Reading a nanobody interface on a Methylobacterium transcriptional regulator

The target is a transcriptional regulator from Methylobacterium, and the binder is a nanobody. Residues are numbered sequentially along each chain as shown.

Target sequence: MGKASTHPVISKAIRYFGSQALMAKAIGSSQSAISRMLLLEIAVTAEVAVAIDRASSGAVPRWEIRPDLWDQPIRASAKYEVEAHA

Starting nanobody: QVQLVESGGGLVQAGGSLRLSCAASERISSLRLTGWFRQAPGKEREFVAAILRIGDATDYADSVKGRFTISRDNNKNTISLQMNSLKPEDTAVYYCAAIKNNEIPDSVEDFPHWGQGTQVTVSS

Predicted complex (target, then binder):
């Protein structure tokens, strides 16, 4: 039994939603797809990244999931921003 | 800290039903994930059911699917577990647990808030 690399942001999302089954229901996906994304077997699509961002209310934002597609929001003033959402 | 208090446990014959209730000291709208765990004597605590505030999505352990139903009641500010078709192997202390909206645990099933438990005994 060895350790496989896992997607750290998908792992955070699973912890946010409570389980792969709960995450699947929350974002309109399947438990199988979430498992494969976690194990780096498939990519997280842009549509799925947006779904995770929206369902988590930005706690797991799309720019963490797909930094190749979205820039982290620019900090104009930290005291006036609560969370970054796209 | 949110306080969780379970009630509704007791002794029931196999095939019977019980409804557990969990009262929270905060509005349950502040609890992102709530659930039930159980621990039989000499065994590790195990997951039973959870309900996510978002969409009221539910998840169940395989051993209870089709027999147990978790629900939220915002008016009573409670989380409930309806347990039907009870078996002797369901005998355990049942715990209510919760994760607040602003919490992300280090691992799944690592809930930061727990009740004291209620005993369920199913006689054959």
């Amino acid at each position: 039994m060895g350790k496989a690399s896992t997607h750290p942001v998908i792992s955070k999302a699973i912890r946010y939603f409570g389980s792969q089954a709960l995450m699947a229901k929350a974002i309109g996906s399947s438990q199988s797809a979430i498992s494969r994304m976690l194990l780096l077997e498939i990519a997280v699509t842009a549509e799925v990244a947006v779904a995770i961002d929206r369902a988590s209310s930005g706690a797991v934002p799309r720019w963490e999931i797909r930094p190749d597609l979205w820039d982290q929001p620019i900090r104009a003033s930290a005291k006036y921003e609560v969370e970054a959402h796209a | 800290q949110v306080q969780l208090v379970e009630s509704g446990g007791g002794l029931v014959q196999a095939g019977g039903s019980l409804r557990l209730s969990c009262a929270a000291s905060e509005r349950i709208s502040s609890l992102r994930l709530t659930g039930w765990f159980r621990q039989a004597p000499g065994k590790e605590r195990e997951f039973v059911a959870a309900i996510l505030r978002i969409g009221d999505a539910t998840d169940y352990a395989d051993s209870v699917k089709g027999r147990f139903t978790i629900s939220r009641d915002n008016n009573k500010n409670t989380i409930s577990l309806q347990m039907n078709s009870l078996k002797p192997e369901d005998t355990a202390v049942y715990y209510c647990a919760a994760i607040k909206n602003n919490e992300i645990p280090d691992s799944v099933e690592d809930f930061p808030h727990w009740g004291q438990g209620t005993q369920v005994t199913v006689s054959s």

Every structure and every outcome described here is computed, judged at the predicted binding interface, and none of it has been measured in the lab.

Trial 1
Problem: Where does the D59S/P105Y variant, with one swap in CDR2 and one in CDR3, land relative to the parent, which here is the starting nanobody?
Solution: Far below it, by prediction, so the parent stays. In the parent, the binder's D59 hydrogen-bonds to the target's S19 and packs against L22, while the backbone of P105 hydrogen-bonds to R15. The variant gives no reliable placement for either new residue. Serine is shorter than aspartate and lacks its charge, which may weaken the hold on S19, but the two swaps can't be separated.

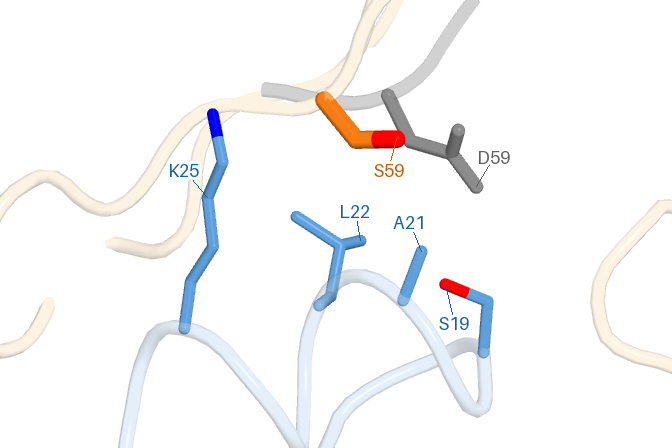
Close-up of the D59S swap, with the old side chain in gray, the new one in orange and target residues S19, A21, L22 and K25 in blue. Each close-up shows one of several predicted models, with close polar atoms joined by dashes; the text goes by what most predictions agree on, which may be fewer bonds.

Trial 2
Problem: Is complex formation with the target favoured or disfavoured by I54L/I99V, which trades isoleucine for leucine in CDR2 and for valine in CDR3?
Solution: Favoured, according to the prediction, and the variant becomes the new parent. The binder's I54 only grazes the target's Y16 and A55; L54 settles into fuller contact with A55. Position 99 has no steady contact with the target before or after. A greasy side chain suits an alanine surface, so the firmer contact at 54 may contribute, but the pair was tried together and V99 could matter too.

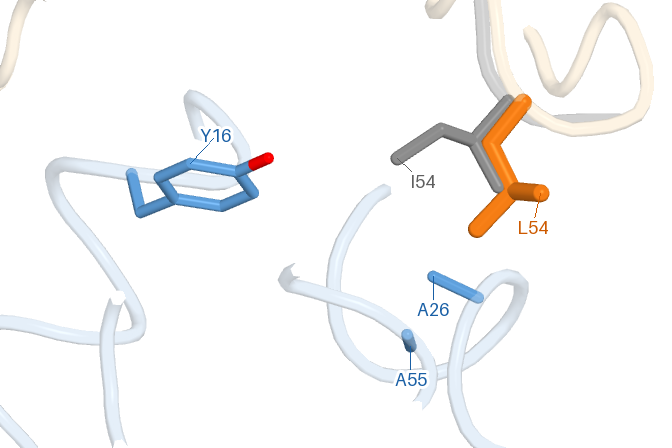
Close-up of the I54L swap near target residues Y16, A26 and A55.

Trial 3
Problem: Should R53K/L54I, two neighbouring swaps in CDR2, go into the affinity-maturation round?
Solution: Optional; predicted binding is about the same, and the parent is kept. The binder's residue 53 makes no steady contact as arginine or as lysine, and both keep a positive charge. At 54, isoleucine packs against the target's A55 just as leucine does. The likely reading is that this spot accepts either of two greasy side chains of equal size. That also leaves open how much of the previous gain came from L54.

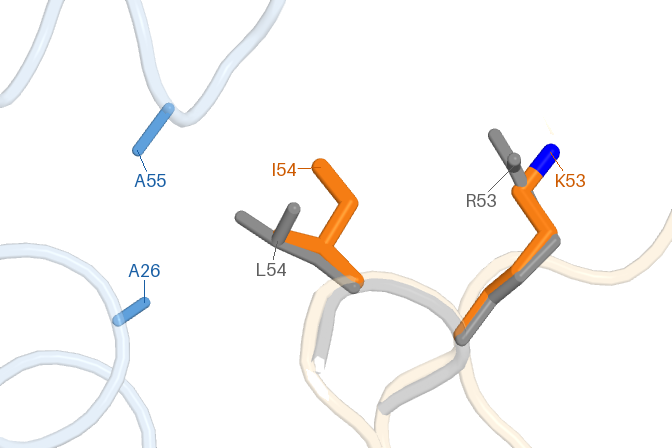
Close-up of the L54I and R53K swaps near target residues A26 and A55.

Trial 4
Problem: Where does the I28L/N102G/P105G variant, with one swap in CDR1 and two in CDR3, land relative to the parent?
Solution: Far below it in the prediction, so the parent stands. The contacts don't say why. The binder's residues 28 and 102 have no steady contact with the target in either version, and the backbone of G105 still hydrogen-bonds to the target's R15, as P105 does. Glycine makes a chain more flexible, so two of them could loosen the CDR3 loop, but that is an inference and no single swap can be blamed.

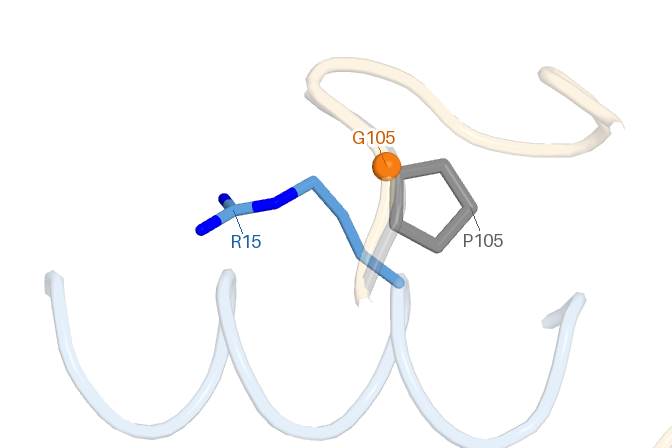
Close-up of the P105G swap beside target residue R15.

Trial 5
Problem: Is complex formation favoured or disfavoured by A57L, a single swap in CDR2?
Solution: Favoured, the model predicts, and L57 is carried forward in the new parent. The binder's A57 packs against the target's K25. Leucine keeps that contact and adds one with A26. Because nothing else changes, the predicted gain belongs to this swap. The probable reason is size: a larger greasy side chain covers more of the target, including the nonpolar A26 that alanine does not reach.

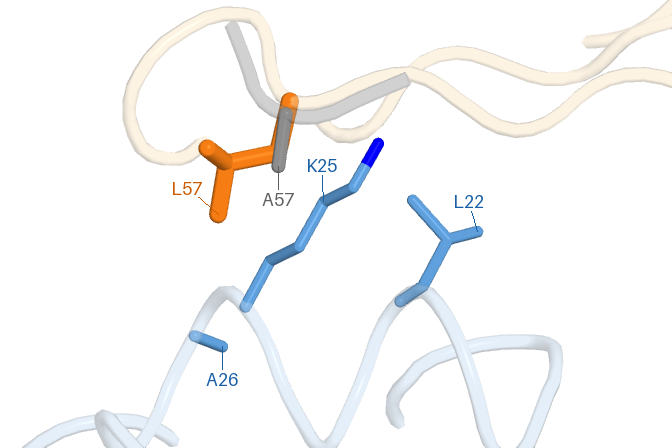
Close-up of the A57L swap near target residues L22, K25 and A26.

Trial 6
Problem: Should R53K/F111Y/P112H, with one swap in CDR2 and two late in CDR3, go into the affinity-maturation round?
Solution: Yes; it seems to boost binding in the prediction, and all three swaps pass into the new parent. The contacts don't explain it. None of the three binder positions steadily touches the target before or after, and the binder's V108 even loses its packing against the target's I14 while keeping R15. Any benefit would have to be indirect, perhaps through the binder's own loops, and it can't be assigned to one swap.

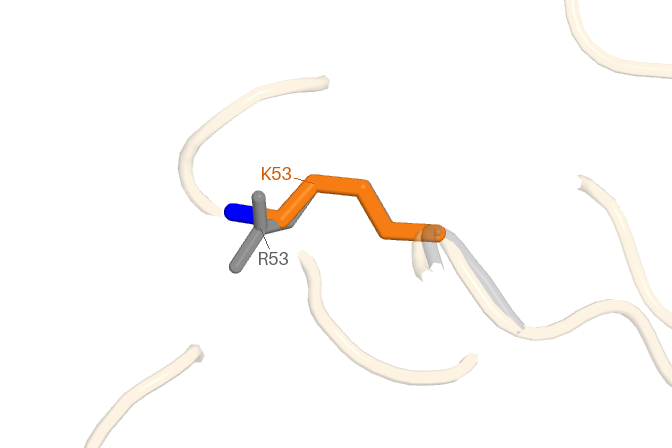
Close-up of the R53K swap, with no target residue near enough to be drawn.

Trial 7
Problem: Where does the T58A/P105R/D106Y variant, with one swap in CDR2 and two adjacent ones in CDR3, land relative to the parent?
Solution: Far below it, as predicted, and the parent holds. In the parent, the backbones of the binder's T58 and P105 hydrogen-bond to the target's K25 and R15, and D106 touches R15 lightly. In the variant, none of the three can be placed with confidence. R105 would bring a second positive charge close to the target's R15, a plausible source of repulsion, though the other swaps may share the blame.

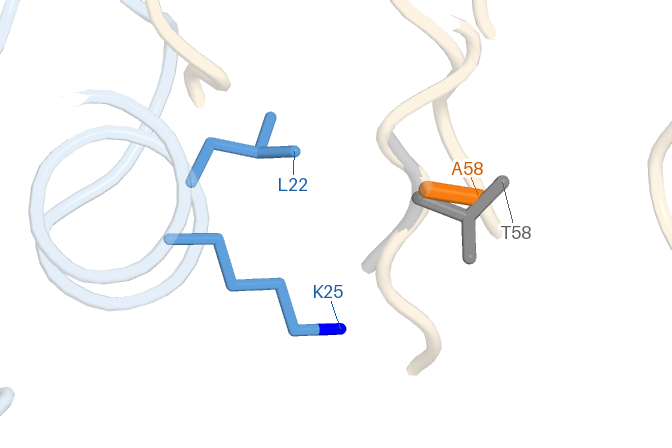
Close-up of the T58A swap, with the variant laid onto the earlier design's pose, near target residues L22 and K25.

Trial 8
Problem: Is complex formation favoured or disfavoured by S107Q, a single swap in CDR3?
Solution: Neither; predicted formation is essentially unaffected, and the parent is retained. The binder's S107 makes only slight contact with the target's R15, and Q107 does the same. Both side chains are polar and uncharged, so glutamine mostly adds length, and here the extra length appears to gain nothing and cost nothing.

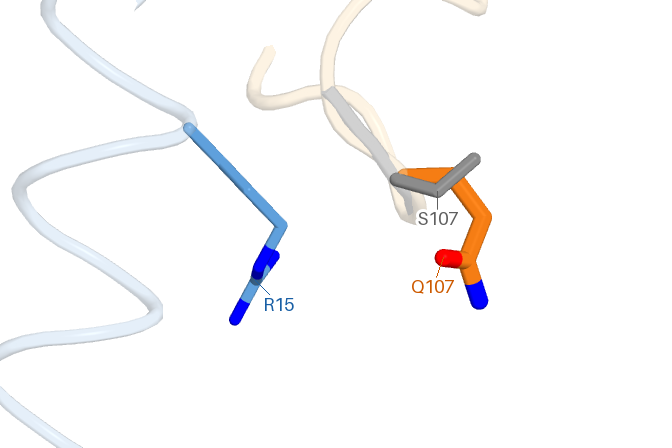
Close-up of the S107Q swap beside target residue R15.

Trial 9
Problem: Should A50P/L54T/D106E, with two swaps in CDR2 and one in CDR3, go into the affinity-maturation round?
Solution: No; it seems to undermine binding badly in the prediction, and the parent remains. There, the binder's A50 lightly touches the target's L22, L54 packs against A55, and D106 brushes R15. The variant has no dependable pose for any of them. Threonine is smaller and more polar than leucine, a poorer match for A55, but A50P also puts a rigid proline into the loop, and the trial can't tell these effects apart.

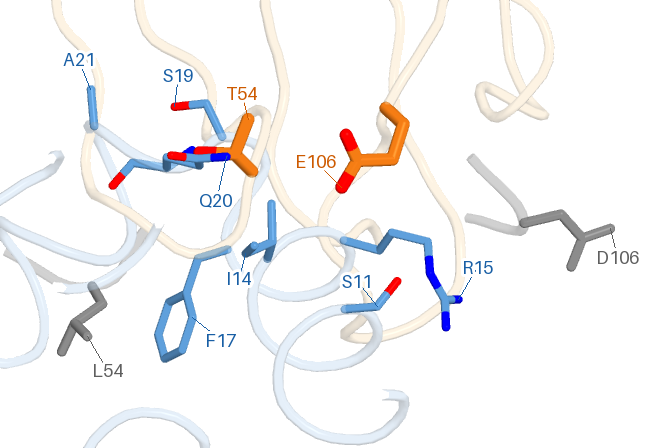
Close-up of the L54T and D106E swaps, with the variant laid onto the earlier design's pose, near target residues including I14, R15, F17 and S19.

Trial 10
Problem: Where does the L52M/D59I/D106E variant, with two swaps in CDR2 and one in CDR3, land relative to the parent?
Solution: Far below it, on the model's account, so the parent is unchanged. The binder's L52 packs against the target's F17 and L22, and D59 hydrogen-bonds to S19 while packing against A21 and L22. The variant's pose is too uncertain to show what replaces these contacts. Isoleucine's side chain can't hydrogen-bond, so losing the link to S19 is a likely part of the problem, though not one this trio isolates.

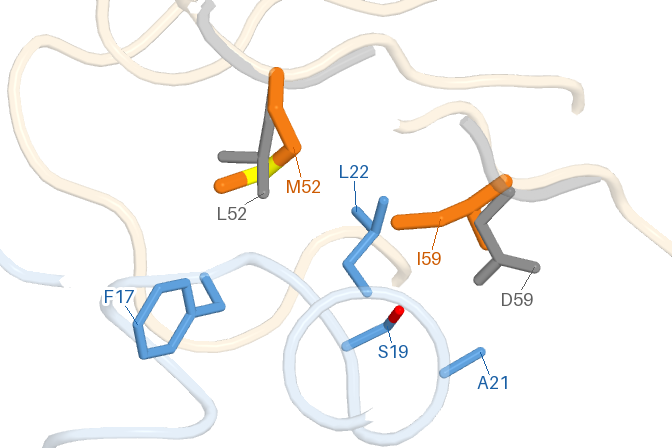
Close-up of the L52M and D59I swaps, with the variant laid onto the earlier design's pose, near target residues F17, S19, A21 and L22.

Trial 11
Problem: Is complex formation favoured or disfavoured by L54M/D59E/D106E, again two swaps in CDR2 and one in CDR3?
Solution: Disfavoured, by prediction, and the parent stays in place. Locally, little is lost: the binder's E59 keeps the hydrogen bond to the target's S19 and the packing on A21 and L22, M54 adds A26 to its contact with A55, and E106 still grazes R15. The losses are elsewhere, where L33 no longer packs against G18 and L52 lets go of L22. Glutamate's extra length may shift the fit, but the trio hides which swap is responsible.

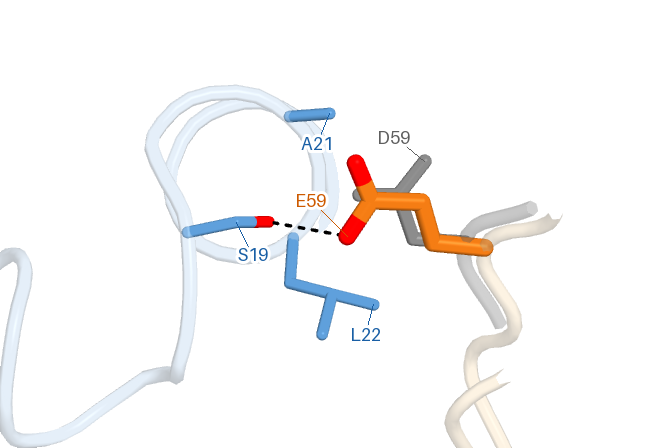
Close-up of the D59E swap near target residues S19, A21 and L22.

Trial 12
Problem: Should L33M/P105G, one swap in CDR1 and one in CDR3, go into the affinity-maturation round?
Solution: No; it seems to undermine predicted binding severely, and the parent is kept. Yet the contacts look intact. The binder's M33 packs against the target's G18 as L33 does, the backbone of G105 still hydrogen-bonds to R15, and V108 even gains packing on I14 and G18. So the contacts don't account for the drop. A looser loop at G105 is one possibility, and L33M is not ruled out.

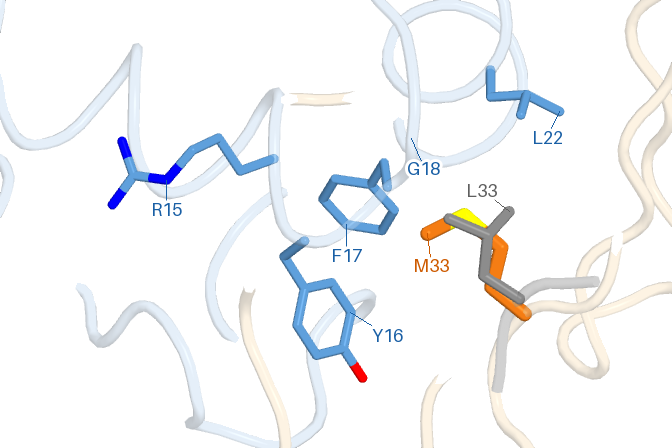
Close-up of the L33M swap near target residues R15, Y16, F17, G18 and L22.

Trial 13
Problem: Where does the D106G variant, a single swap in CDR3, land relative to the parent?
Solution: About on par in the prediction, and the parent carries on. The binder's D106 sits close to the target's R15, an apparent chance for opposite charges to attract, but the contact is slight and G106 keeps a similarly slight one. Since removing the charge changes so little, it probably contributes little here.

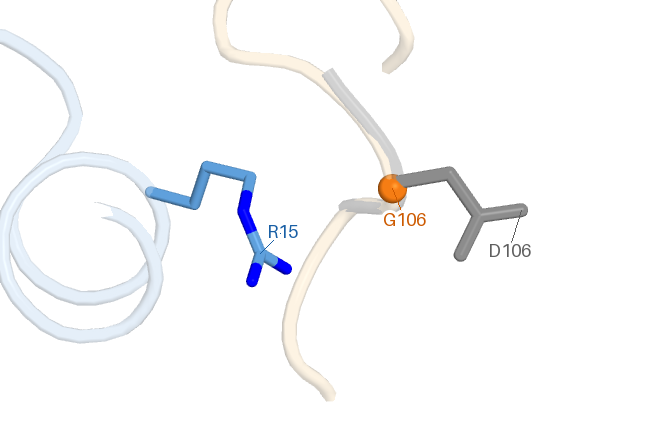
Close-up of the D106G swap beside target residue R15.

Trial 14
Problem: Is complex formation favoured or disfavoured by R32S/L33R/D59G, with two swaps in CDR1 and one in CDR2?
Solution: Strongly disfavoured, the prediction says, leaving the parent as it was. The binder's R32 hydrogen-bonds through its side chain to the backbone of the target's Y16 and packs on that residue, L33 packs against G18, and D59 holds S19. The variant has no trustworthy pose at any of these positions. Serine is much shorter than arginine and glycine has no side chain to offer S19, so several contacts are probably lost together.

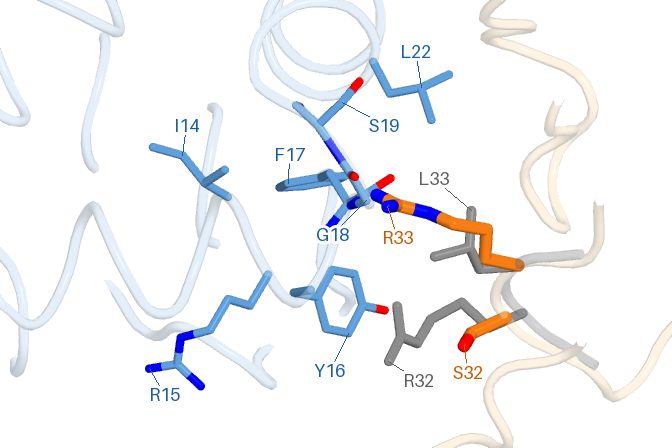
Close-up of the L33R and R32S swaps, with the variant laid onto the earlier design's pose, near target residues including Y16, F17 and G18.

Trial 15
Problem: Should L57D, a single swap in CDR2, go into the affinity-maturation round?
Solution: No; it seems to undermine binding, as modelled, and the parent stays. The binder's D57 still packs against the target's K25 but gives up A26. A negative charge beside a lysine might sound helpful, yet the prediction falls, and here the swap stands alone. The likely reason is that a small charged side chain can't replace leucine's greasy cover over A26.

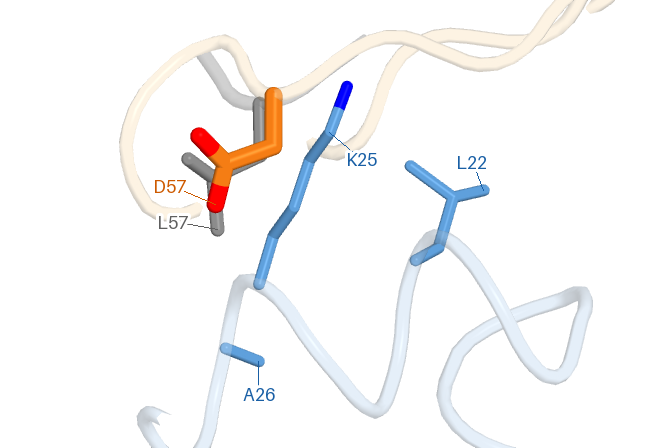
Close-up of the L57D swap near target residues L22, K25 and A26.

Trial 16
Problem: Where does the L33T/V108Y variant, one swap in CDR1 and one in CDR3, land relative to the parent?
Solution: Far below it, again by prediction, and the parent is not replaced. The binder's L33 packs against the target's G18 and V108 against R15, while the variant leaves both new residues without a credible position. Threonine is smaller and more polar than leucine, and tyrosine is much bulkier than valine, so either could spoil the fit.

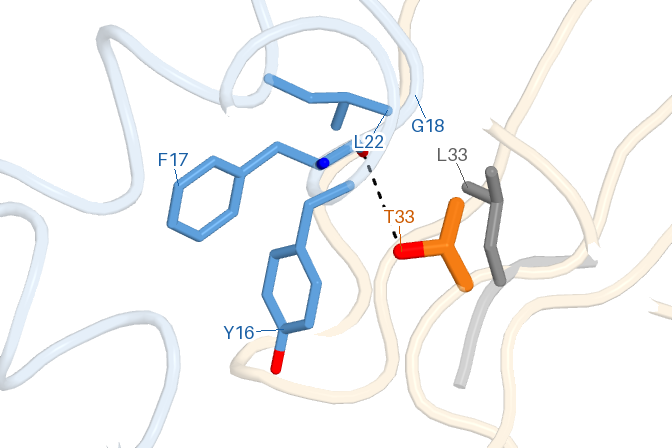
Close-up of the L33T swap near target residues Y16, F17, G18 and L22.

The best design overall is therefore the parent that emerged from trial 6. It carries I54L, I99V, A57L, R53K, F111Y and P112H, and is predicted to be far better than the starting nanobody.

Final nanobody: QVQLVESGGGLVQAGGSLRLSCAASERISSLRLTGWFRQAPGKEREFVAAILKLGDLTDYADSVKGRFTISRDNNKNTISLQMNSLKPEDTAVYYCAAVKNNEIPDSVEDYHHWGQGTQVTVSS

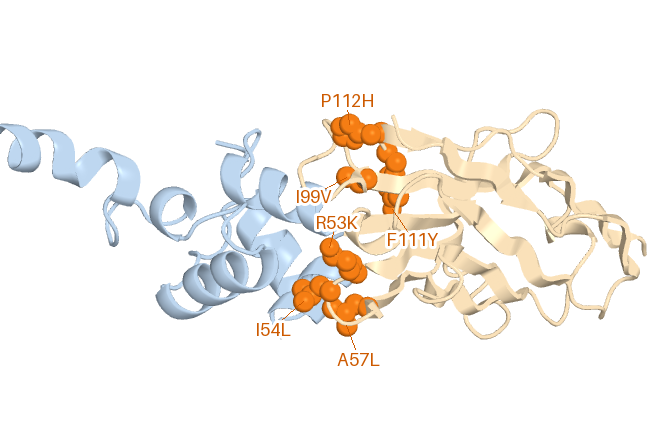
The whole final complex, with the target in pale blue, the binder in pale orange and the side chains that differ from the start as orange spheres.

What does this target want from a binder? The predictions favor a greasy CDR2 surface flanked by a few polar anchors. Position 57 gives the clearest lesson, because it was tested alone: leucine, covering K25 and A26, beats both alanine and aspartate. Position 54 seems content with leucine or isoleucine against A55. Leucine at 52, over F17 and L22, and at 33, against G18, looks worth keeping, though their replacements were only tried in company.

Among the anchors, aspartate at 59 suits S19. Serine, isoleucine, glycine and even glutamate all appeared in weaker variants, always with other swaps. R32 reaches the backbone of Y16, and the backbone of T58 reaches K25; the variants that changed them also fared far worse, with the same caveat.

In CDR3, proline at 105 is best left alone, since every variant that replaced it fell far behind, even when its hydrogen bond to R15 survived. V108 is a sensible residue to keep, and I104, packed against K12, R15 and Y16, was never tested. Positions 106 and 107 look forgiving, as D106G and S107Q each changed little. The main things to avoid are charge at 57, loss of the aspartate at 59, and disturbance of 105.